The starting design is a 73-residue minibinder that lays two helices across an HTH hxlR-type domain-containing protein from Bacteroidota. All structures here are computer models, and every effect on binding is predicted from them rather than measured.

Target: MRKVTSVNFENEMLLHDFCNASKTLALISGRWKLSLLFALQENALTYSEFKKILPTVSDRVLSLQLKQLQDDLLLIKEKRADNTFYTLTNKGKGLHKIVTLLSNYDLNTAP

Starting binder: SLMDFLQKLLSRLQKRLEQVQSKIKAAGGEDSPNVRKLKRLEAAIQEMIRIVKKMIKNAEEEMAEEKEEKQNQ

Computed backbone of the complex, before any changes:
């Protein structure tokens, strides 16, 4: 029978999960990134559709933010007929999973 | 909404921080492998809270900029 103290196991899993969540949050902490990802939750969007949703964002900033999210594998470009669409990856859909993950590790295990 | 998501995330992180700090306090200054892991966890949660607070501020500014632009049209 393997002996693992529940406190040590919980602390090790919580630390690992929080470090992973922190890395994910850091990837999206810049201006506009979370707004762009949130806009993609229901539908794929074209570049023009992003500009309609976020009209104050310049082309330079919007292009940069979308490129960085693509490089971090949070979204992809897909060509559909005459248009290019941006869609969330499974990694990009995982933002809500961070909240659920945090609730799964309850340090208040006693008395 | 985006703001609801961020506020919920912040609240959960703050709750976890309090739990970790309580366990550290209950250890009474003991220096053990478990306490050292708890202190690293505390630091990780504090960094996440800092990031989420920055994201909330960004979201508030983004929403205010978009609202102002619509009113000027």
């Amino acid at each position: 029978m393997r002996k693992v103290t529940s406190v040590n196991f919980e602390n090790e899993m919580l630390l690992h999960d929080f470090c992973n969540a922190s890395k994910t949050l850091a990837l999206i902490s810049g201006r506009w990134k979370l707004s762009l990802l949130f806009a993609l939750q229901e539908n794929a969007l074209t570049y023009s559709e992003f500009k309609k949703i976020l009209p104050t964002v310049s082309d330079r900033v919007l292009s940069l933010q979308l490129k960085q999210l693509q490089d971090d594998l949070l979204l992809i470009k897909e060509k559909r007929a005459d248009n290019t669409f941006y869609t969330l990856t499974n990694k990009g859909k995982g933002l809500h999973k961070i909240v659920t993950l945090l609730s799964n590790y309850d340090l208040n295990t006693a008395p | 909404s985006l703001m609801d998501f961020l506020q919920k995330l912040l609240s959960r992180l703050q709750k976890r921080l309090e739990q970790v700090q309580s366990k550290i306090k209950a250890a009474g200054g003991e220096d053990s492998p478990n306490v050292r892991k708890l202190k690293r966890l505390e630091a990780a949660i504090q960094e996440m809270i800092r990031i989420v607070k920055k994201m909330i501020k960004n979201a508030e500014e983004e929403m205010a900029e978009e609202k102002e632009e619509k009113q000027n049209q």

Binder helix 1 sets L2, F5, L6 and L13 against a hydrophobic surface made of target L34, F38, L95, V99 and L102. Helix 2 runs from target E12 past F18 and L25, ending with a cluster of glutamates around target R31, W32 and T56. Each design below is made from and compared with the current lead, which at first is this starting binder.

The first design is K37->F, early in helix 2, where the lysine forms a salt bridge with target E12. The predicted direction for binding is upward. The phenylalanine rests against target N11, and covering that surface with a ring may be worth more than an ion pair competing with water. F37 is carried forward.

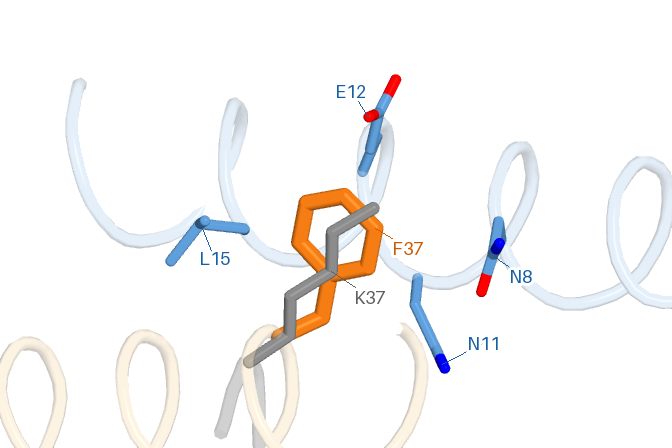
K37->F beside target N8, N11, E12 and L15, with the old side chain gray, the new one orange and target residues blue. Dashes in these pictures mark polar contacts in a single prediction; the discussion ignores those that don't recur across predictions.

M48->Y changes the middle of helix 2, where methionine lies against target A21, S22 and L25. With this substitution, predicted binding suffers badly. The model cannot place the binder reliably, so there are no new contacts to read. Probably a rigid, bulky ring cannot follow the surface as a flexible methionine does. M48 stays.

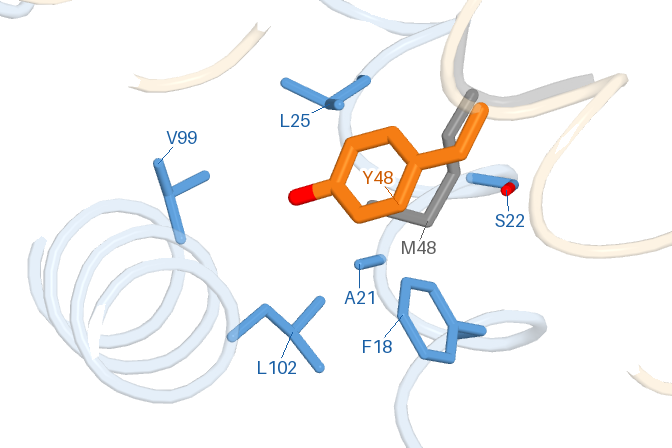
M48->Y among target F18, A21, S22, L25 and L102.

Next come L6->G, P33->N and E62->L together. L6 in helix 1 touches target L34, and P33 in helix 2 has no consistent partner. E62, late in helix 2, forms a salt bridge with target R31, leans on W32, and hydrogen bonds to S35 and the W32 backbone. Modelled binding deteriorates sharply after these substitutions, and no dependable bound arrangement emerges. Glycine may loosen helix 1, and leucine cannot make the glutamate's polar bonds, but the blame cannot be divided. None is kept.

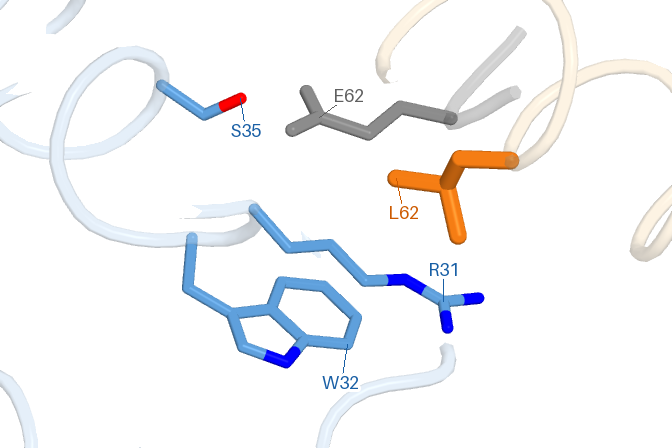
E62->L with target R31, W32 and S35.

M55->S alters a helix 2 residue nestled among target L25, I28, S29 and L34. Here the model expects binding to fall. Serine only grazes S29 and L34, likely leaving a mostly hydrophobic patch unfilled. Binder L6 also loses target L34 and binder E66 its hydrogen bond to target T56, although binder R40 gains a salt bridge with target E12. The current lead stands.

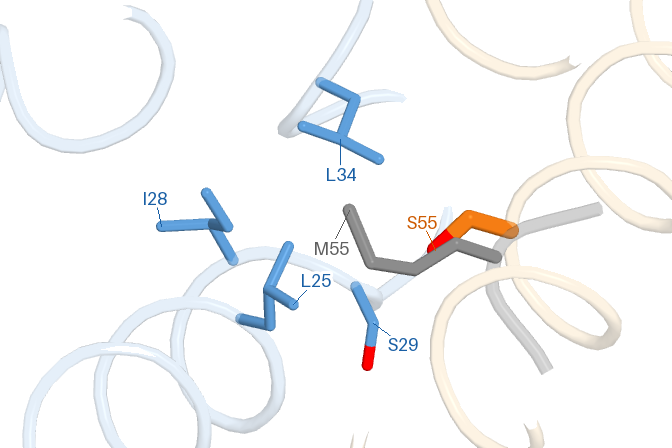
M55->S facing target L25, I28, S29 and L34.

Another design combines L2->H, E47->L and E66->D. L2 opens helix 1 against target L34, S35 and F38. On helix 2, E47 brushes target S22, and E66 touches and hydrogen bonds to target T56. The combination seems to diminish predicted affinity greatly, leaving the binder's placement uncertain. A polar histidine on a greasy patch is a plausible cause, though the shorter aspartate or the new leucine could contribute. All three are dropped.

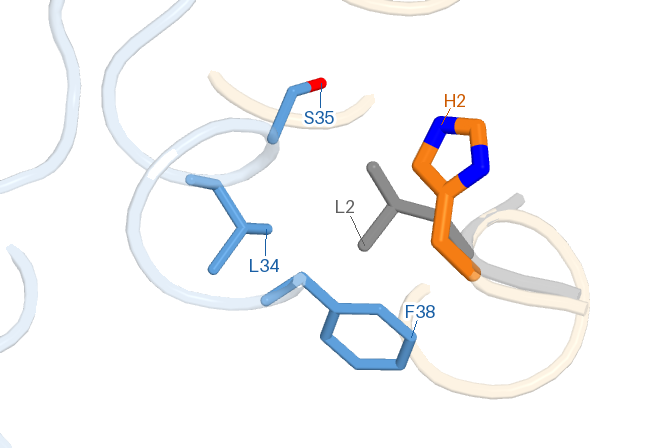
L2->H near target L34, S35 and F38, with the variant overlaid on the earlier design's pose.

N34->E sits near the start of helix 2, where the asparagine just reaches target N11. The predicted change in binding is essentially none. The glutamate makes only a glancing contact with target P111, which suggests a peripheral position, and binder R40 pairs with target E12 to no evident benefit. The current lead keeps N34.

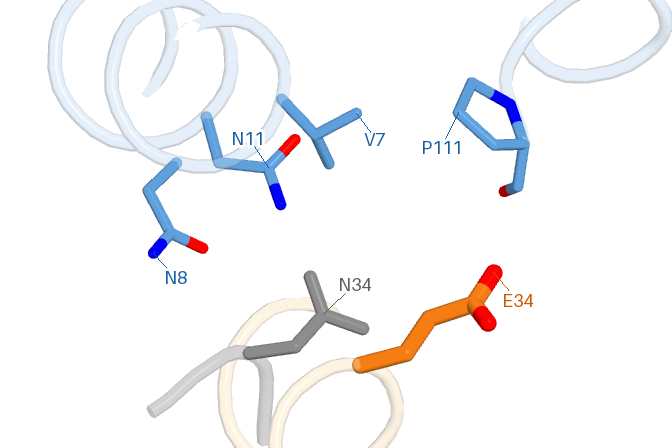
N34->E with target V7, N8, N11 and P111.

M55->R returns to the methionine that covers target L25, I28, S29 and L34. As for computed binding, it suffers heavily. The model finds no convincing way to seat this binder, presumably because a large charged group is costly to bury among aliphatic side chains. The substitution is discarded.

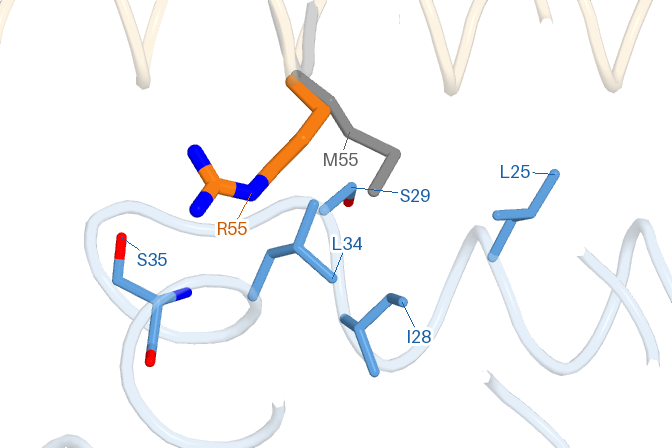
R55 from M55->R, superimposed on the earlier design's pose beside target L25, I28, S29 and L34.

E62->V replaces only the glutamate that bonds to target R31, S35 and the W32 backbone. Predicted binding of the target deteriorates afterward. Valine still touches R31 and W32, but the salt bridge and hydrogen bonds are gone, as is the hydrogen bond from binder E66 to target T56. This site apparently rewards polar bonding over simple contact, and E62 stays.

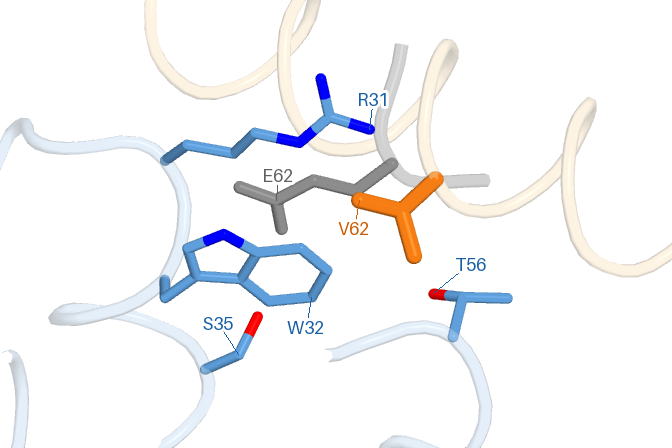
E62->V next to target R31, W32, S35 and T56.

I51->L swaps isomers at a helix 2 position lying against target L25 and A26. For this substitution, the model expects binding to rise. Leucine meets the same residues, so the contacts do not explain the gain, though leucine is generally more comfortable in a helix. L51 joins F37 in the current lead.

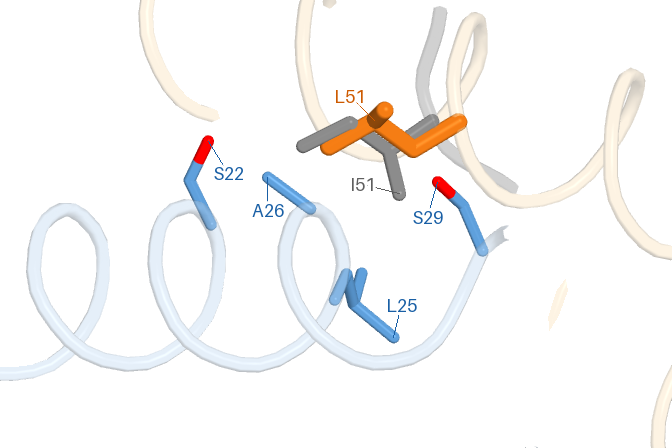
I51->L alongside target S22, L25, A26 and S29.

R12->L, L13->V and E62->S arrive together. In the current lead, R12 and L13 on helix 1 both touch target L102, while E62 pairs with target R31 and hydrogen bonds to the W32 backbone. The set appears to diminish computed affinity. L12 and V13 still reach L102, and S62 makes just a hydrogen bond to R31. New contacts from binder K23 to target L107 and binder M48 to L102 do not compensate. Losing the carboxylate is a likely cause, given E62->V, but the helix 1 substitutions may matter too. None is carried forward.

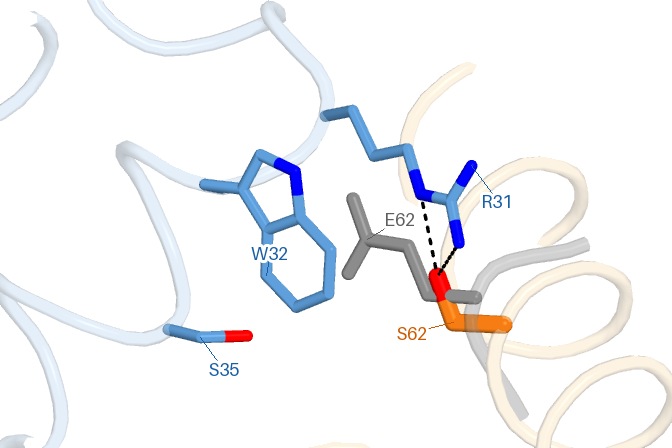
E62->S with target R31, W32 and S35.

A44->V enlarges a helix 2 alanine that scarcely reaches target F18 and C19. The direction for modelled binding is upward. Valine sits snugly against both, its extra methyl groups probably filling a gap, and binder K23 picks up target L107. V44 goes into the current lead.

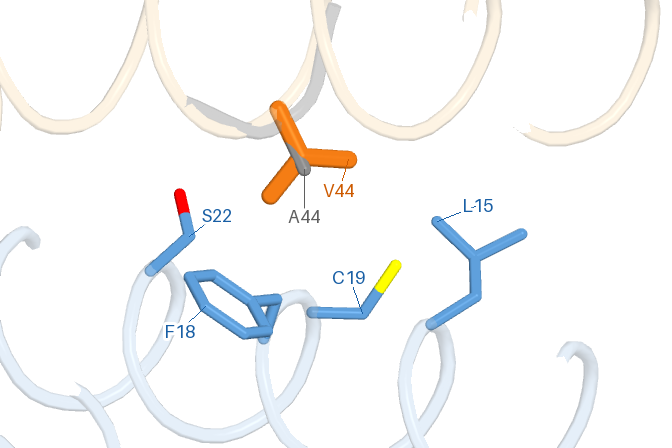
A44->V opposite target L15, F18, C19 and S22.

The next design makes E47->Q, L51->K and E62->A on helix 2. E47 skims target S22, L51 covers target L25 and A26, and E62 hydrogen bonds to target S35 and the W32 backbone. With these substitutions, expected binding suffers severely. Q47 still skims S22, and K51 keeps the leucine's partners while hydrogen bonding to S22, but A62 hardly reaches target R31. Binder K54 loses target S29, and binder N58 and E61 lose a contact and a salt bridge, respectively, with R31. A charge beside L25 and a missing polar anchor may jointly loosen this stretch. The current lead is unchanged.

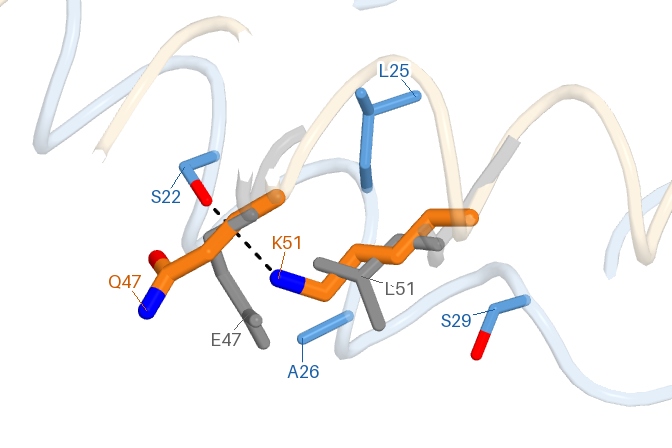
L51->K and E47->Q near target S22, L25, A26 and S29.

R12->L, L13->A and E66->M span both helices. R12 now hydrogen bonds to target S103, L13 touches target L102, and E66 lies along target L54, P55 and T56, hydrogen bonding to T56. Computed binding improves after the three substitutions. L12 and A13 both contact L102, and M66 rests on P55 and T56 without hydrogen bonds. Binder L9 gains target I98, V99 and L102, while binder K23 loses target L107. The smaller alanine may let helix 1 settle closer, but no substitution can be credited alone. All three are carried forward.

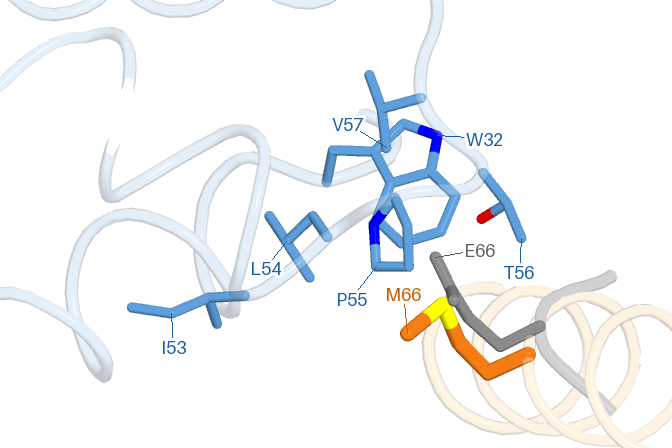
E66->M beside target W32, L54, P55 and T56.

L12->V shortens the newly placed leucine that touches target L102. The model expects binding to hold. Valine keeps that contact, and shifts elsewhere may cancel out: binder K8, K23 and M48 gain target V99, L107 and A21, respectively, while binder L9 loses target L102 and binder M55 loses target L34. L12 is retained.

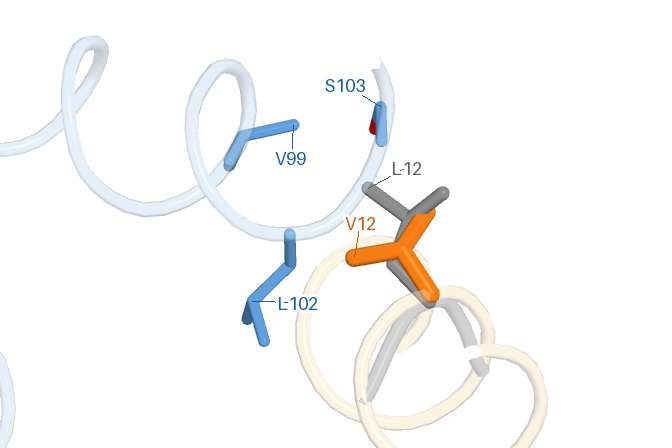
L12->V with target V99, L102 and S103.

R16->M replaces a helix 1 arginine that lies against target L102 and Y105 and hydrogen bonds to the L102 backbone. It seems to leave predicted affinity intact. Methionine gives up the hydrogen bond but keeps both neighbors and adds target F18, so extra nonpolar contact may make up the difference. The current lead keeps R16.

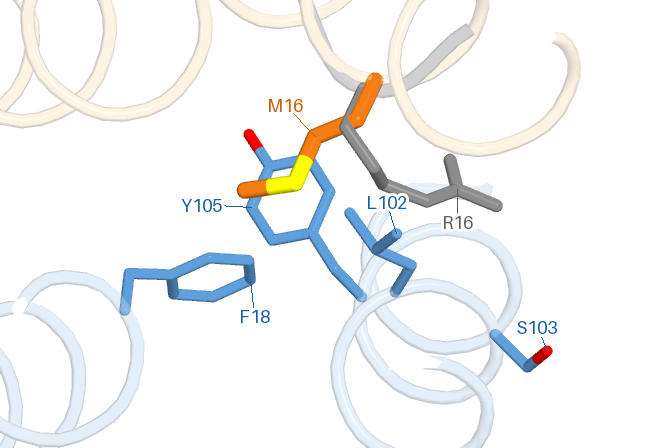
R16->M among target F18, L102, S103 and Y105.

L51->I restores the starting residue where leucine meets target L25 and A26. Predicted binding moves in no clear direction. Isoleucine touches the same pair, while binder K23 gains target L107, binder E62 gains target R31, and binder K54 loses target S29. Leucine's earlier advantage may therefore depend on the surrounding sequence or be less firm than it looked. L51 stays.

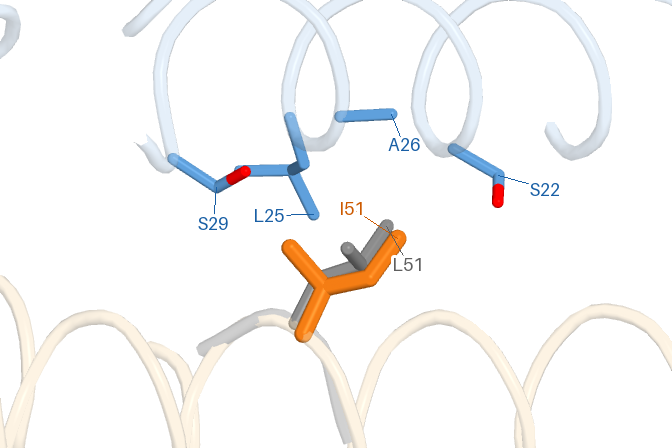
L51->I alongside target S22, L25, A26 and S29.

L2->I, F5->W and M55->K come as a set. L2 touches target L34, S35 and F38, its helix 1 neighbor F5 touches target F38, L95 and V99, and M55 covers target L25, I28, S29 and L34. Modelled binding suffers with this combination. I2 and W5 keep the old partners, and W5 adds L34. K55 lies against L25 and I28 and hydrogen bonds to their backbones, but leaves S29 and L34. Binder K54 and N58 also let go of S29, and N58 of target R31. Lysine is the natural suspect after serine and arginine at this position, though it is not tested alone. None is kept.

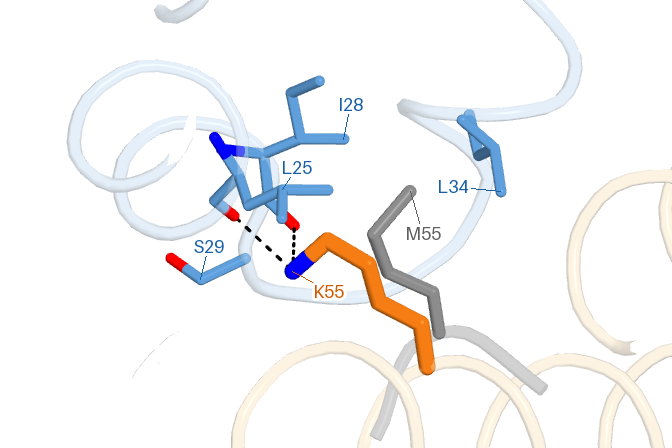
M55->K facing target L25, I28, S29 and L34.

M55->L puts a branched hydrophobe in place of the methionine on target L25, I28, S29 and L34. Predicted binding remains comparable. Leucine loses L25 but holds the rest, and binder M48 gains target A21. A sizeable nonpolar side chain seems to matter more here than methionine itself. M55 remains.

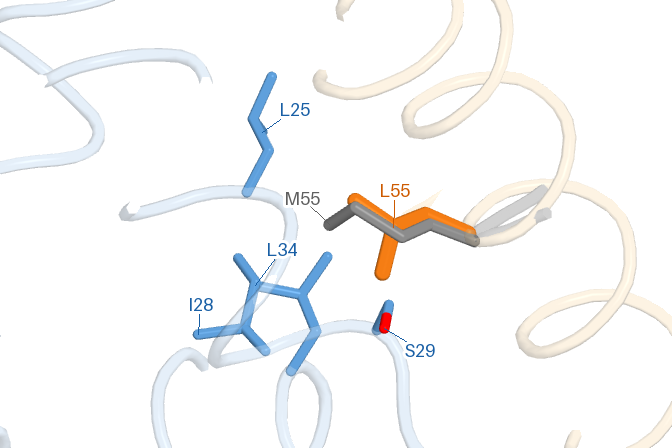
M55->L with target L25, I28, S29 and L34.

The best design overall carries R12->L, L13->A, K37->F, A44->V, I51->L and E66->M. It is predicted to bind far better than the start, and its interface is modelled with confidence.

Final binder: SLMDFLQKLLSLAQKRLEQVQSKIKAAGGEDSPNVRFLKRLEAVIQEMIRLVKKMIKNAEEEMAEMKEEKQNQ

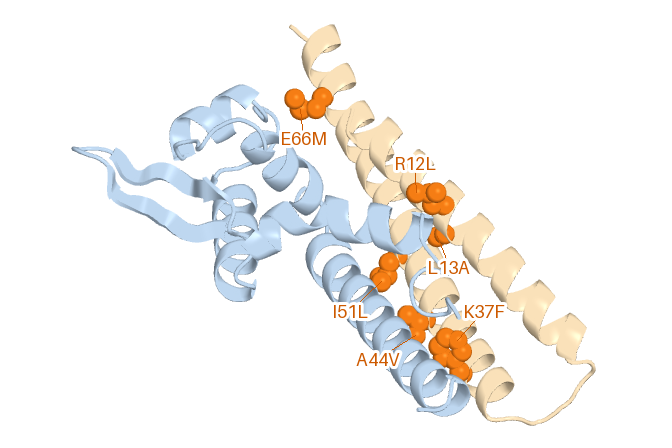
The whole final complex, with the target pale blue, the binder pale orange and side chains that differ from the start as orange spheres.

The predictions favor a long hydrophobic interface with a polar anchor near one end. On binder helix 2, that means phenylalanine at 37 by target N11 and L15, valine at 44 against target F18 and C19, flexible methionine at 48, leucine or isoleucine at 51, and methionine or leucine at 55 against target I28 and L34. On helix 1, nonpolar residues at 2, 5, 6, 9, 12 and 13 cover the target surface from L34 and F38 to L102, with leucine or valine acceptable at 12 and arginine or methionine at neighboring 16. The anchor is binder E62, whose carboxylate suits target S35, the W32 backbone and nearby R31, flanked by salt bridges from binder E61 and E65 to R31. By the same predictions, avoid a bulky ring like tyrosine at 48, a small polar or positively charged residue at 55, and giving up the glutamate at 62.